The target is the protein component of bacterial ribonuclease P, the enzyme that trims the 5′ ends of precursor tRNAs. Its binding site spans a helix, neighboring strands and their connecting loops, and the binder is a nanobody.

Target sequence: MKKNGLPKNLIAKNQSNISNLFINGHRLISQSFDLLYLPDQPKLTVLFAASKHFKTHVKKNEAKRLLRELFRKNKTSIPRNLSIALIAKKQIKKQKFTRLENEFTEMVFSAFR

Starting nanobody: QVQLQESGGGTVQPGGSLKLSCSAAPEIADSINIMGWFRQAPGQEREFVAGIVLSIGLTYYADSVKGRFTISRDNAMNAVYLQMNSVKAEDTAVYYCAAKPSRLLSPKAEAYDYWGQGTQVTVSS

A model of the two together, with the target as the first chain:
């Protein structure tokens, strides 16, 4: 139950907050995933999603699990006052994890510094 | 060629219901991530009605239709529906299906890349 290593209060649950992110947010594009973000929020929240190219529940959950691990290991580089969504693309399963970390840190550096 | 195909338009009495459908052609189906509905009444600009993020099912509605209209998607995520309940005279318009490859849902018509030809909805007694 608590073995995924992400606090539940970081996972976005509020429909209006998720809608605001997808309406007013900004998009950063990379090869393995996209990052959506909305600054100036009361606290950090995160949504993990799979693109519609993932056809089965099993494949969607595997992709989301990779995103959760990626975020968990690299979250200290992210400001605390924003909403984020990580959306897995089909390429994510073809990449070494260190490659995903490089994609993530490059996106965060360009957007937040 | 037709990339989005609407159906289900027609005449309905005030307070009645109508269901619109829109299907994406195979050529664009794998590339689109957002589908939605806009409408245009005579003499007015095209206005947003409802949208859905296909991958996660997140929906968004214009205030004027919230609580009366419901957008939904099919299991293959290549079609959307607009269930119109408790319709009013002000709902009379041509309804357009729209789609885009980006992941951001927008209420702005200029953000959408694909458009249907429109289907007329007329609310009359």
């Amino acid at each position: 139950m608590k073995k995924n290593g992400l606090p539940k209060n970081l996972i976005a649950k509020n429909q209006s907050n998720i809608s605001n992110l997808f309406i007013n947010g900004h998009r950063l594009i990379s090869q393995s995933f996209d990052l959506l973000y909305l600054p100036d929020q009361p606290k950090l929240t995160v949504l993990f999603a799979a693109s519609k190219h993932f056809k089965t529940h099993v494949k969607k959950n595997e992709a989301k699990r990779l995103l959760r691990e990626l975020f968990r290991k690299n979250k200290t580089s992210i400001p605390r006052n924003l909403s984020i969504a990580l959306i897995a693309k089909k390429q994510i399963k073809k990449q070494k994890f260190t490659r995903l970390e490089n994609e993530f840190t490059e996106m965060v550096f360009s957007a937040f510094r | 060629q037709v990339q989005l195909q609407e159906s289900g338009g027609g005449t309905v009495q005030p307070g009645g219901s109508l269901k619109l459908s829109c299907s994406a052609a195979p050529e664009i189906a794998d590339s689109i991530n957002i589908m939605g509905w806009f409408r245009q009444a005579p003499g007015q600009e095209r206005e947003f009605v409802a949208g859905i993020v296909l991958s996660i099912g997140l929906t968004y509605y214009a205030d004027s239709v919230k609580g009366r209209f419901t957008i939904s998607r099919d299991n293959a995520m290549n079609a959307v529906y607009l269930q119109m309940n408790s319709v009013k005279a002000e709902d009379t318009a041509v309804y357009y299906c729209a789609a885009k490859p980006s992941r951001l849902l927008s209420p702005k018509a200029e953000a959408y890349d694909y458009w249907g030809q429109g289907t007329q909805v007329t609310v009359s007694s």

All structures here, and every verdict on whether a change helps or harms binding, are computed rather than measured. Numbering runs sequentially along each chain, not by an antibody scheme. Changed residues always belong to the binder, and the partners they touch to the target.

What does L58I do in CDR2, where leucine rests on the target's helix at Ile18, Ser19 and Phe22? The variant ranks worse than the start. It has no reliable modelled pose, but branching next to the backbone may suit this surface poorly.

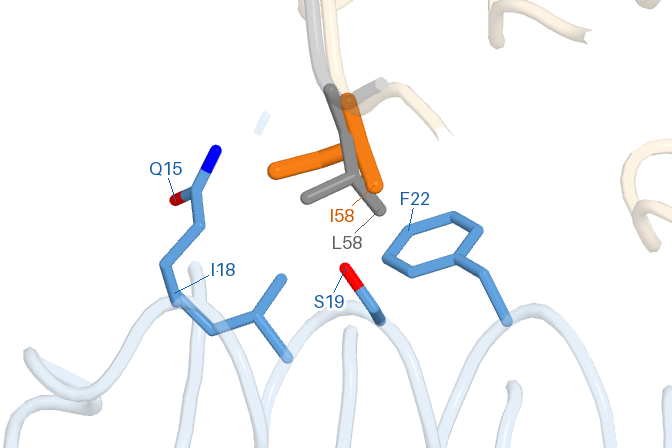
L58I is shown near target Ile18, Ser19 and Phe22, with the old side chain gray, the new one orange and target residues blue. The close-ups each come from a single predicted structure, whose polar contacts are dashed; a bond that most other predictions lack is treated as absent in the text.

How does L105A fare in CDR3, where leucine touches Ile23 and shares a backbone hydrogen bond with Phe22? It is a far poorer predicted binder. Its placement is uncertain, though alanine is plausibly too small to cover Ile23.

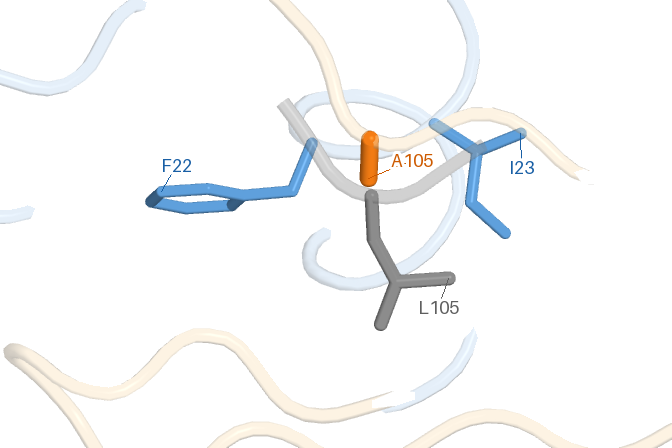
L105A is shown beside target Phe22 and Ile23.

What follows from L54Y, T59V and R103L together? In CDR2, Leu54 grazes Lys52 and Thr59 grazes Gln15 and Ser19, while CDR3's Arg103 forms a salt bridge with Asp34, touches Ile87 and lies near the like-charged Arg27. The combination ranks worse. Tyr54 now leans on Lys52, which binder Ser55 releases, Val59 stays marginal, and Leu103 meets Arg27, Asp34 and Ile87. Losing a polar partner for Asp34 may outweigh the added packing.

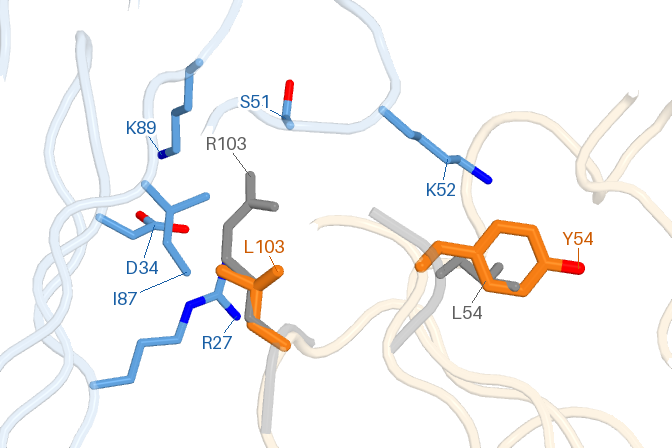
R103L and L54Y are shown with target Arg27, Asp34, Lys52 and Ile87.

What about P107R, at a CDR3 proline that just brushes Ile23? It is predicted to bind worse. Arginine only skims Ile23 and Asn24, so the contacts offer no clear explanation.

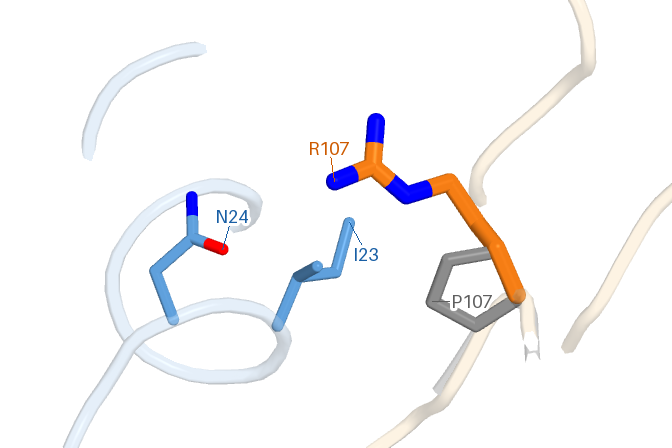
P107R is shown near target Ile23 and Asn24.

How does L105I compare, replacing the leucine on Phe22 and Ile23 with its isomer? It ranks worse. The backbone bond survives, but packing against Ile23 disappears, as does binder Leu104's contact with Gly25. Side-chain shape seems to matter here beyond hydrophobicity.

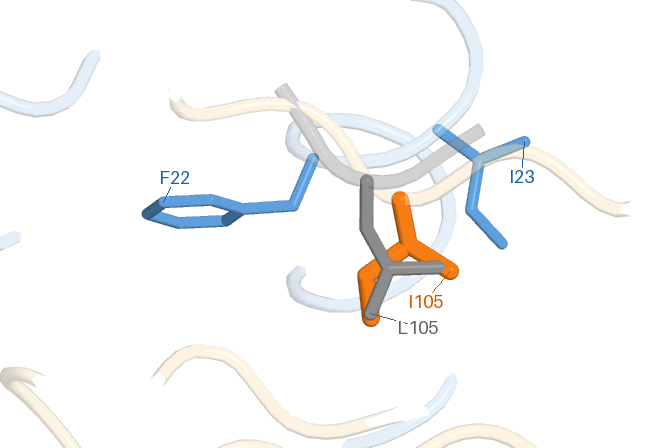
L105I is shown beside target Phe22 and Ile23.

What happens with S55A, where the CDR2 serine lies against Ser51 and Lys52? The change is predicted to stabilize the complex, and this design replaces the start as the current lead. Alanine keeps only the Ser51 contact. A possible benefit is that it avoids burying a hydroxyl with no hydrogen-bond partner on the target.

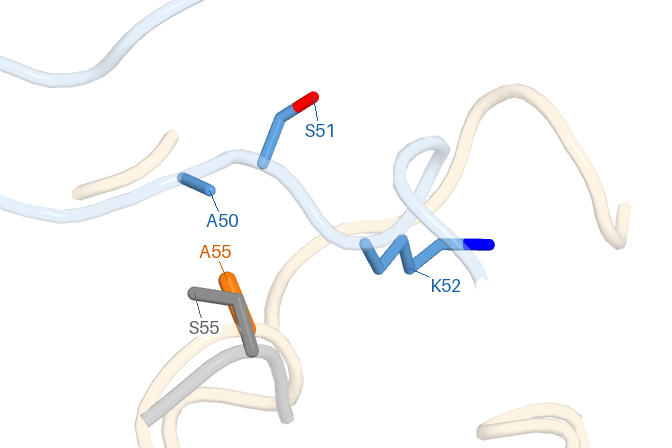
S55A is shown with target Ala50, Ser51 and Lys52.

What do R103Y and L105H do, replacing the arginine paired with Asp34 and the leucine on Ile23? The result is a better predicted binder, and both are carried forward. Tyr103 hydrogen-bonds to Asp34 and lies against Phe22, Arg27, Leu36 and Ile87, while His105 preserves leucine's contacts. Binder Asp30, Tyr60 and Asn75 gain hydrogen bonds, although binder Leu104 leaves Leu36. Tyrosine may relieve repulsion from Arg27 while still satisfying Asp34, but neither change is tested alone.

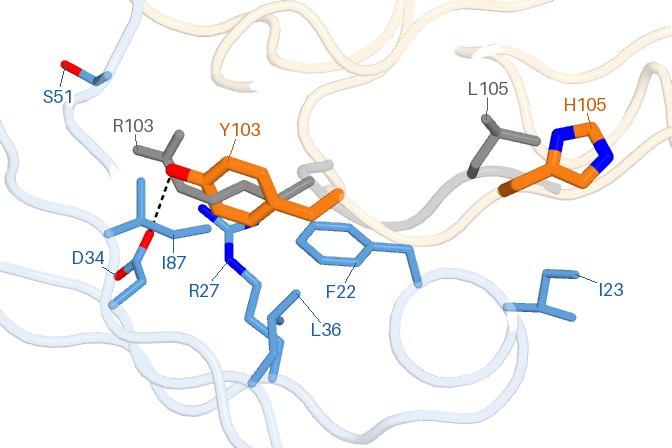
R103Y and L105H are shown with target Phe22, Ile23, Arg27 and Asp34.

How do I32V, L58Y and Y60V fare? In the current lead, CDR1's Ile32 bonds through its backbone to Lys52, Leu58 covers the helix, and CDR2's Tyr60 touches Ile23 and hydrogen-bonds to Ser19's backbone. The trio ranks far worse. Tyr58 adds a hydrogen bond to Ser19, but Val32 hardly reaches Lys52 and Val60 has no lasting contact. Those losses probably outweigh the gain.

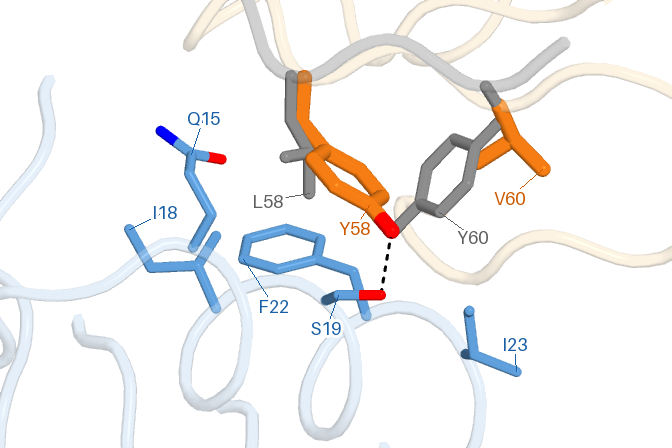
L58Y and Y60V are shown with target Ile18, Ser19, Phe22 and Ile23.

What comes of I56R, Y60F and Y103R, which alter a CDR2 isoleucine on Phe22 and the tyrosines bonded to Ser19 and Asp34? The variant is predicted to bind far worse, and no dependable pose emerges. Placing charge beside Phe22 or removing either tyrosine's hydroxyl could contribute.

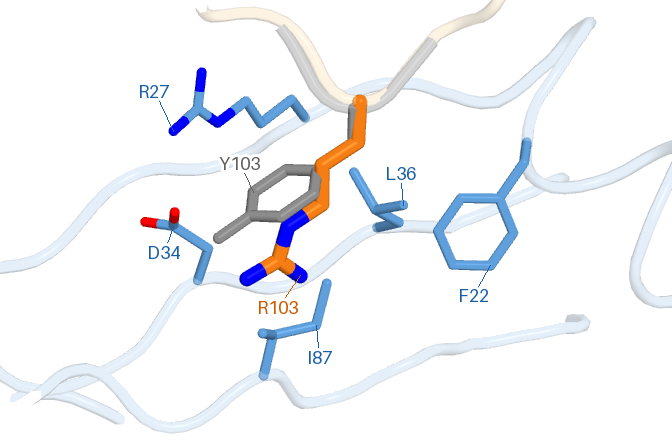
Y103R, laid onto the earlier design's pose, is shown with target Phe22, Arg27 and Asp34.

What about P101I and S106V in CDR3, where Pro101's backbone bonds to Arg27 and Ser106 has no regular partner? The pair ranks far worse. Ile101 loses that bond and Val106 stays unengaged, although binder Tyr60 gains a bond to Ser19. Proline's rigid ring may hold the loop in position for Arg27.

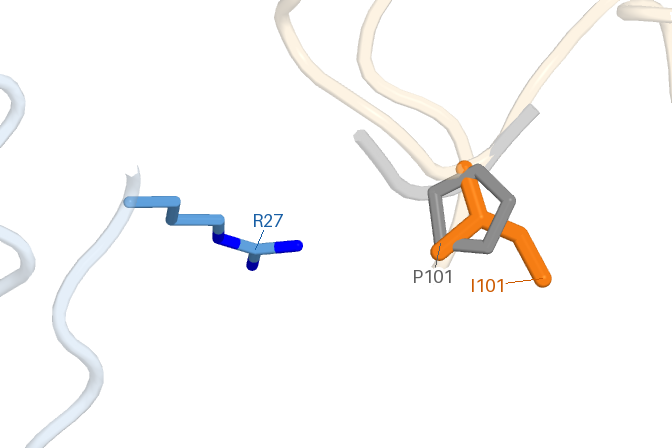
P101I is shown beside target Arg27.

How does P107L fare, with this proline making no persistent contact in the current lead? It ranks about the same and is not kept. Leucine also stays clear of the target, which may explain the tolerance, though binder Ile32 loses its bond to Lys52.

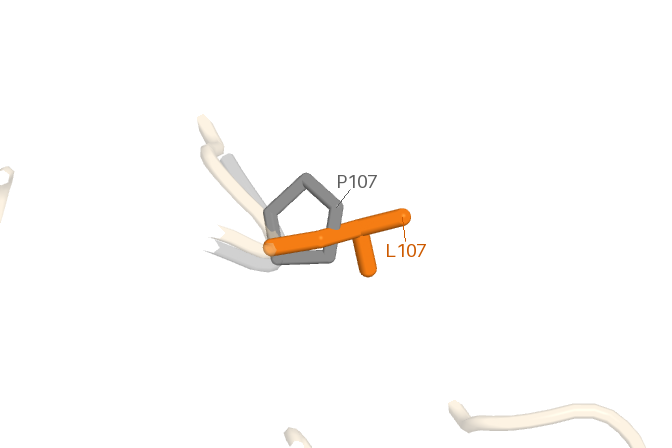
P107L is shown with no target residue close enough to draw.

What do S102D, L104S and S106V do to CDR3? Ser102 grazes Arg27, Leu104 rests on Phe22 and Gly25, and Ser106 is unengaged. This round yields a better predicted binder, which becomes the current lead. Ser104 hydrogen-bonds to the backbone of Ile23 and Gly25, Val106 packs against Phe22 and pairs with its backbone, and binder His105 gains bonds to Ile23's backbone. Binder Tyr60 reaches Phe22, while contacts from binder Ile32, Leu58 and Asn75 to Lys52, Ser19 and Lys55, respectively, lapse. Asp102 still only grazes Arg27. The loop seems to fit the helix end more closely, but the credit belongs to the set.

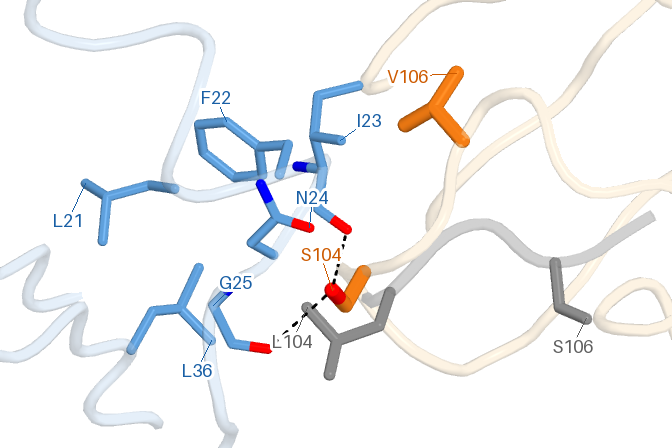
L104S and S106V are shown with target Phe22, Ile23 and Gly25.

What happens when Y103G, S104D and H105K replace the tyrosine lying across the target's strands and two residues bonded to the helix end? The design ranks far worse, with no trustworthy pose. Losing the aromatic ring and putting charges beside the target's backbone are both plausible causes.

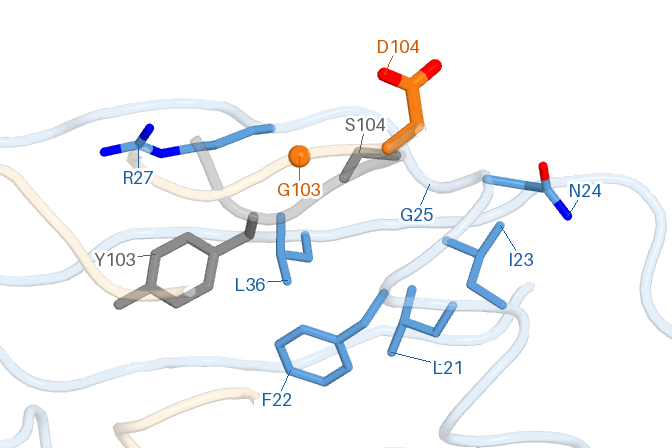
Y103G and S104D are shown with target Phe22, Ile23, Gly25 and Arg27.

How do N33I and Y103F compare, given that CDR1's Asn33 skims Arg27 and Tyr103 spans Phe22, Arg27, Asp34, Leu36 and Ile87? They make a far poorer predicted binder whose placement is unresolved. Tyrosine's hydroxyl may matter near Asp34, although the current lead shows no hydrogen bond there, and N33I could equally be responsible.

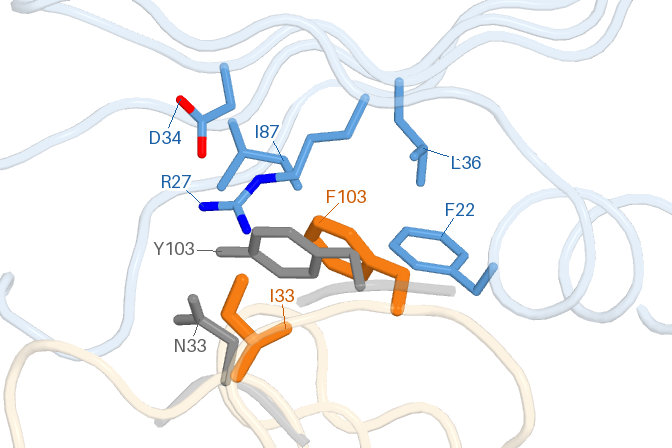
Y103F and N33I are shown with target Arg27, Asp34 and Ile87.

What does D102G do, at an aspartate only lightly touching Arg27? It is predicted to destabilize the complex greatly. Glycine stays marginal, but binder Pro101 and Ser104 lose bonds to Arg27 and Ile23, respectively, and binder Tyr60 leaves Phe22. Some contacts return, including binder Tyr103's bond to Asp34. Glycine probably loosens the loop, and attraction to Arg27 may also be lost.

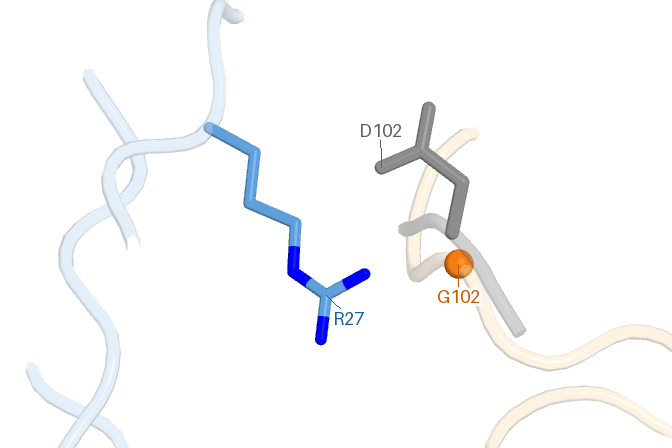
D102G is shown beside target Arg27.

What about V53M and P101F, at a CDR2 valine on Phe22 and the proline bonded to Arg27? The pair ranks far worse and cannot be placed reliably. Methionine may crowd Phe22, or the loop may again miss proline's rigidity.

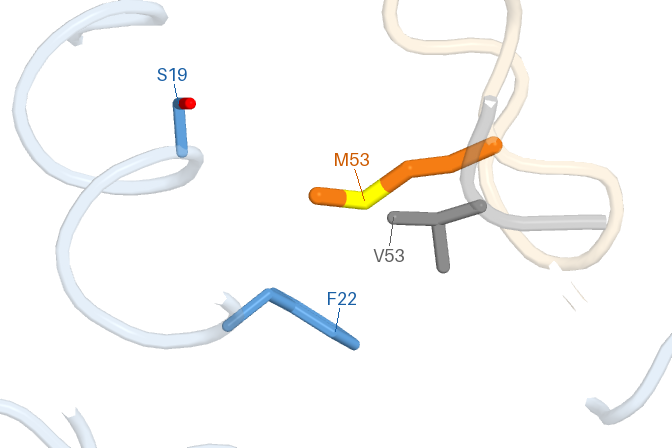
V53M is shown near target Ser19 and Phe22.

How does S104G fare, where serine bonds to the backbone of Ile23 and Gly25? It is predicted to bind far worse. Glycine merely brushes Phe22 and Ile23, suggesting a cost when this position offers neither serine's hydrogen bonds nor leucine's earlier packing.

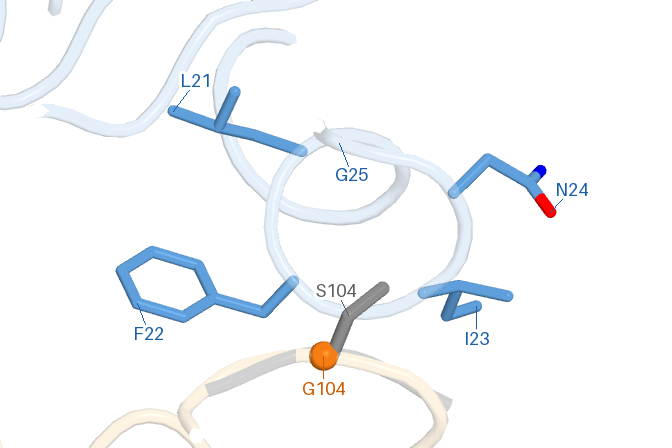
S104G is shown with target Phe22, Ile23 and Gly25.

What follows from L58T, with leucine now lying on Ile18 and Phe22? The variant ranks far worse. Threonine loses Phe22 and scarcely reaches Gln15, Ile18 and Ser19. Like isoleucine it branches near the backbone, and it probably lacks the reach and hydrophobicity this patch favors.

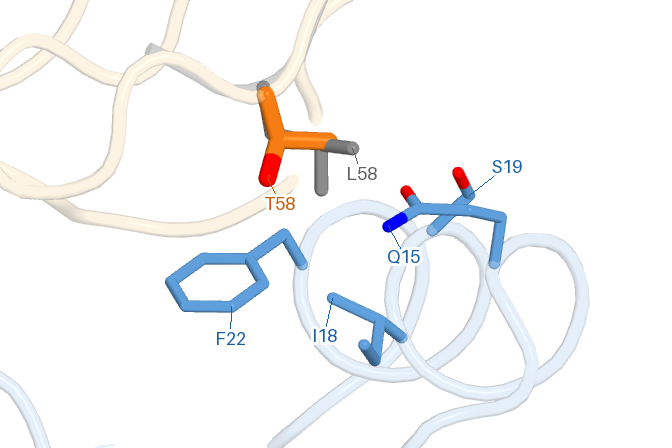
L58T is shown with target Gln15, Ile18, Ser19 and Phe22.

What do A55V, Y60S and S104E do? Ala55 touches Ser51, Tyr60 covers Ser19, Phe22 and Ile23, and Ser104 bonds to the helix end. The result is a far poorer predicted binder with no dependable pose. Crowding at the two small residues and loss of the tyrosine ring may each contribute.

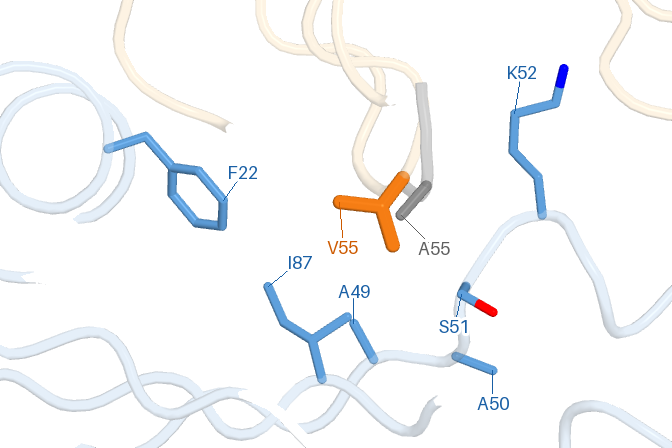
A55V is shown with target Ala49, Ala50, Ser51 and Lys52.

The best design overall carries S55A, S102D, R103Y, L104S, L105H and S106V. It ranks far better than the start, and its interface is predicted with confidence.

Final nanobody: QVQLQESGGGTVQPGGSLKLSCSAAPEIADSINIMGWFRQAPGQEREFVAGIVLAIGLTYYADSVKGRFTISRDNAMNAVYLQMNSVKAEDTAVYYCAAKPDYSHVPKAEAYDYWGQGTQVTVSS

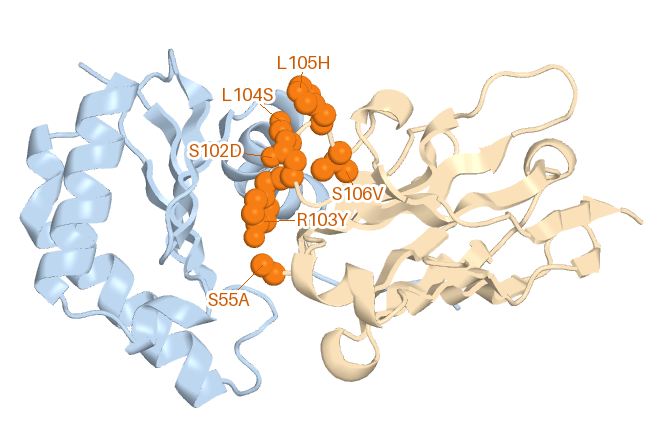
The final complex is shown with the target pale blue, the binder pale orange and side chains that differ from the start as orange spheres.

The predictions favor a binder that surrounds target Phe22 with hydrophobic side chains and hydrogen-bonds to the nearby backbone. In CDR2, that means Val53, Ile56, Leu58 and Tyr60 along the helix, with a small alanine at 55 against target Ser51. In CDR3, they favor a rigid Pro101, aspartate over glycine at 102, and Tyr103 across the mixed polar and hydrophobic patch around target Asp34. A small, polar Ser104 and the backbones of His105 and Val106 then engage the helix end, though these residues arrive in combinations and their separate contributions are only partly resolved.

They disfavor glycine at binder positions 102 and 104, isoleucine or threonine at 58, alanine or isoleucine at 105, and arginine at 107. Replacing the binder's Tyr60, Pro101 or Tyr103 also looks risky, although that evidence comes only from combined changes.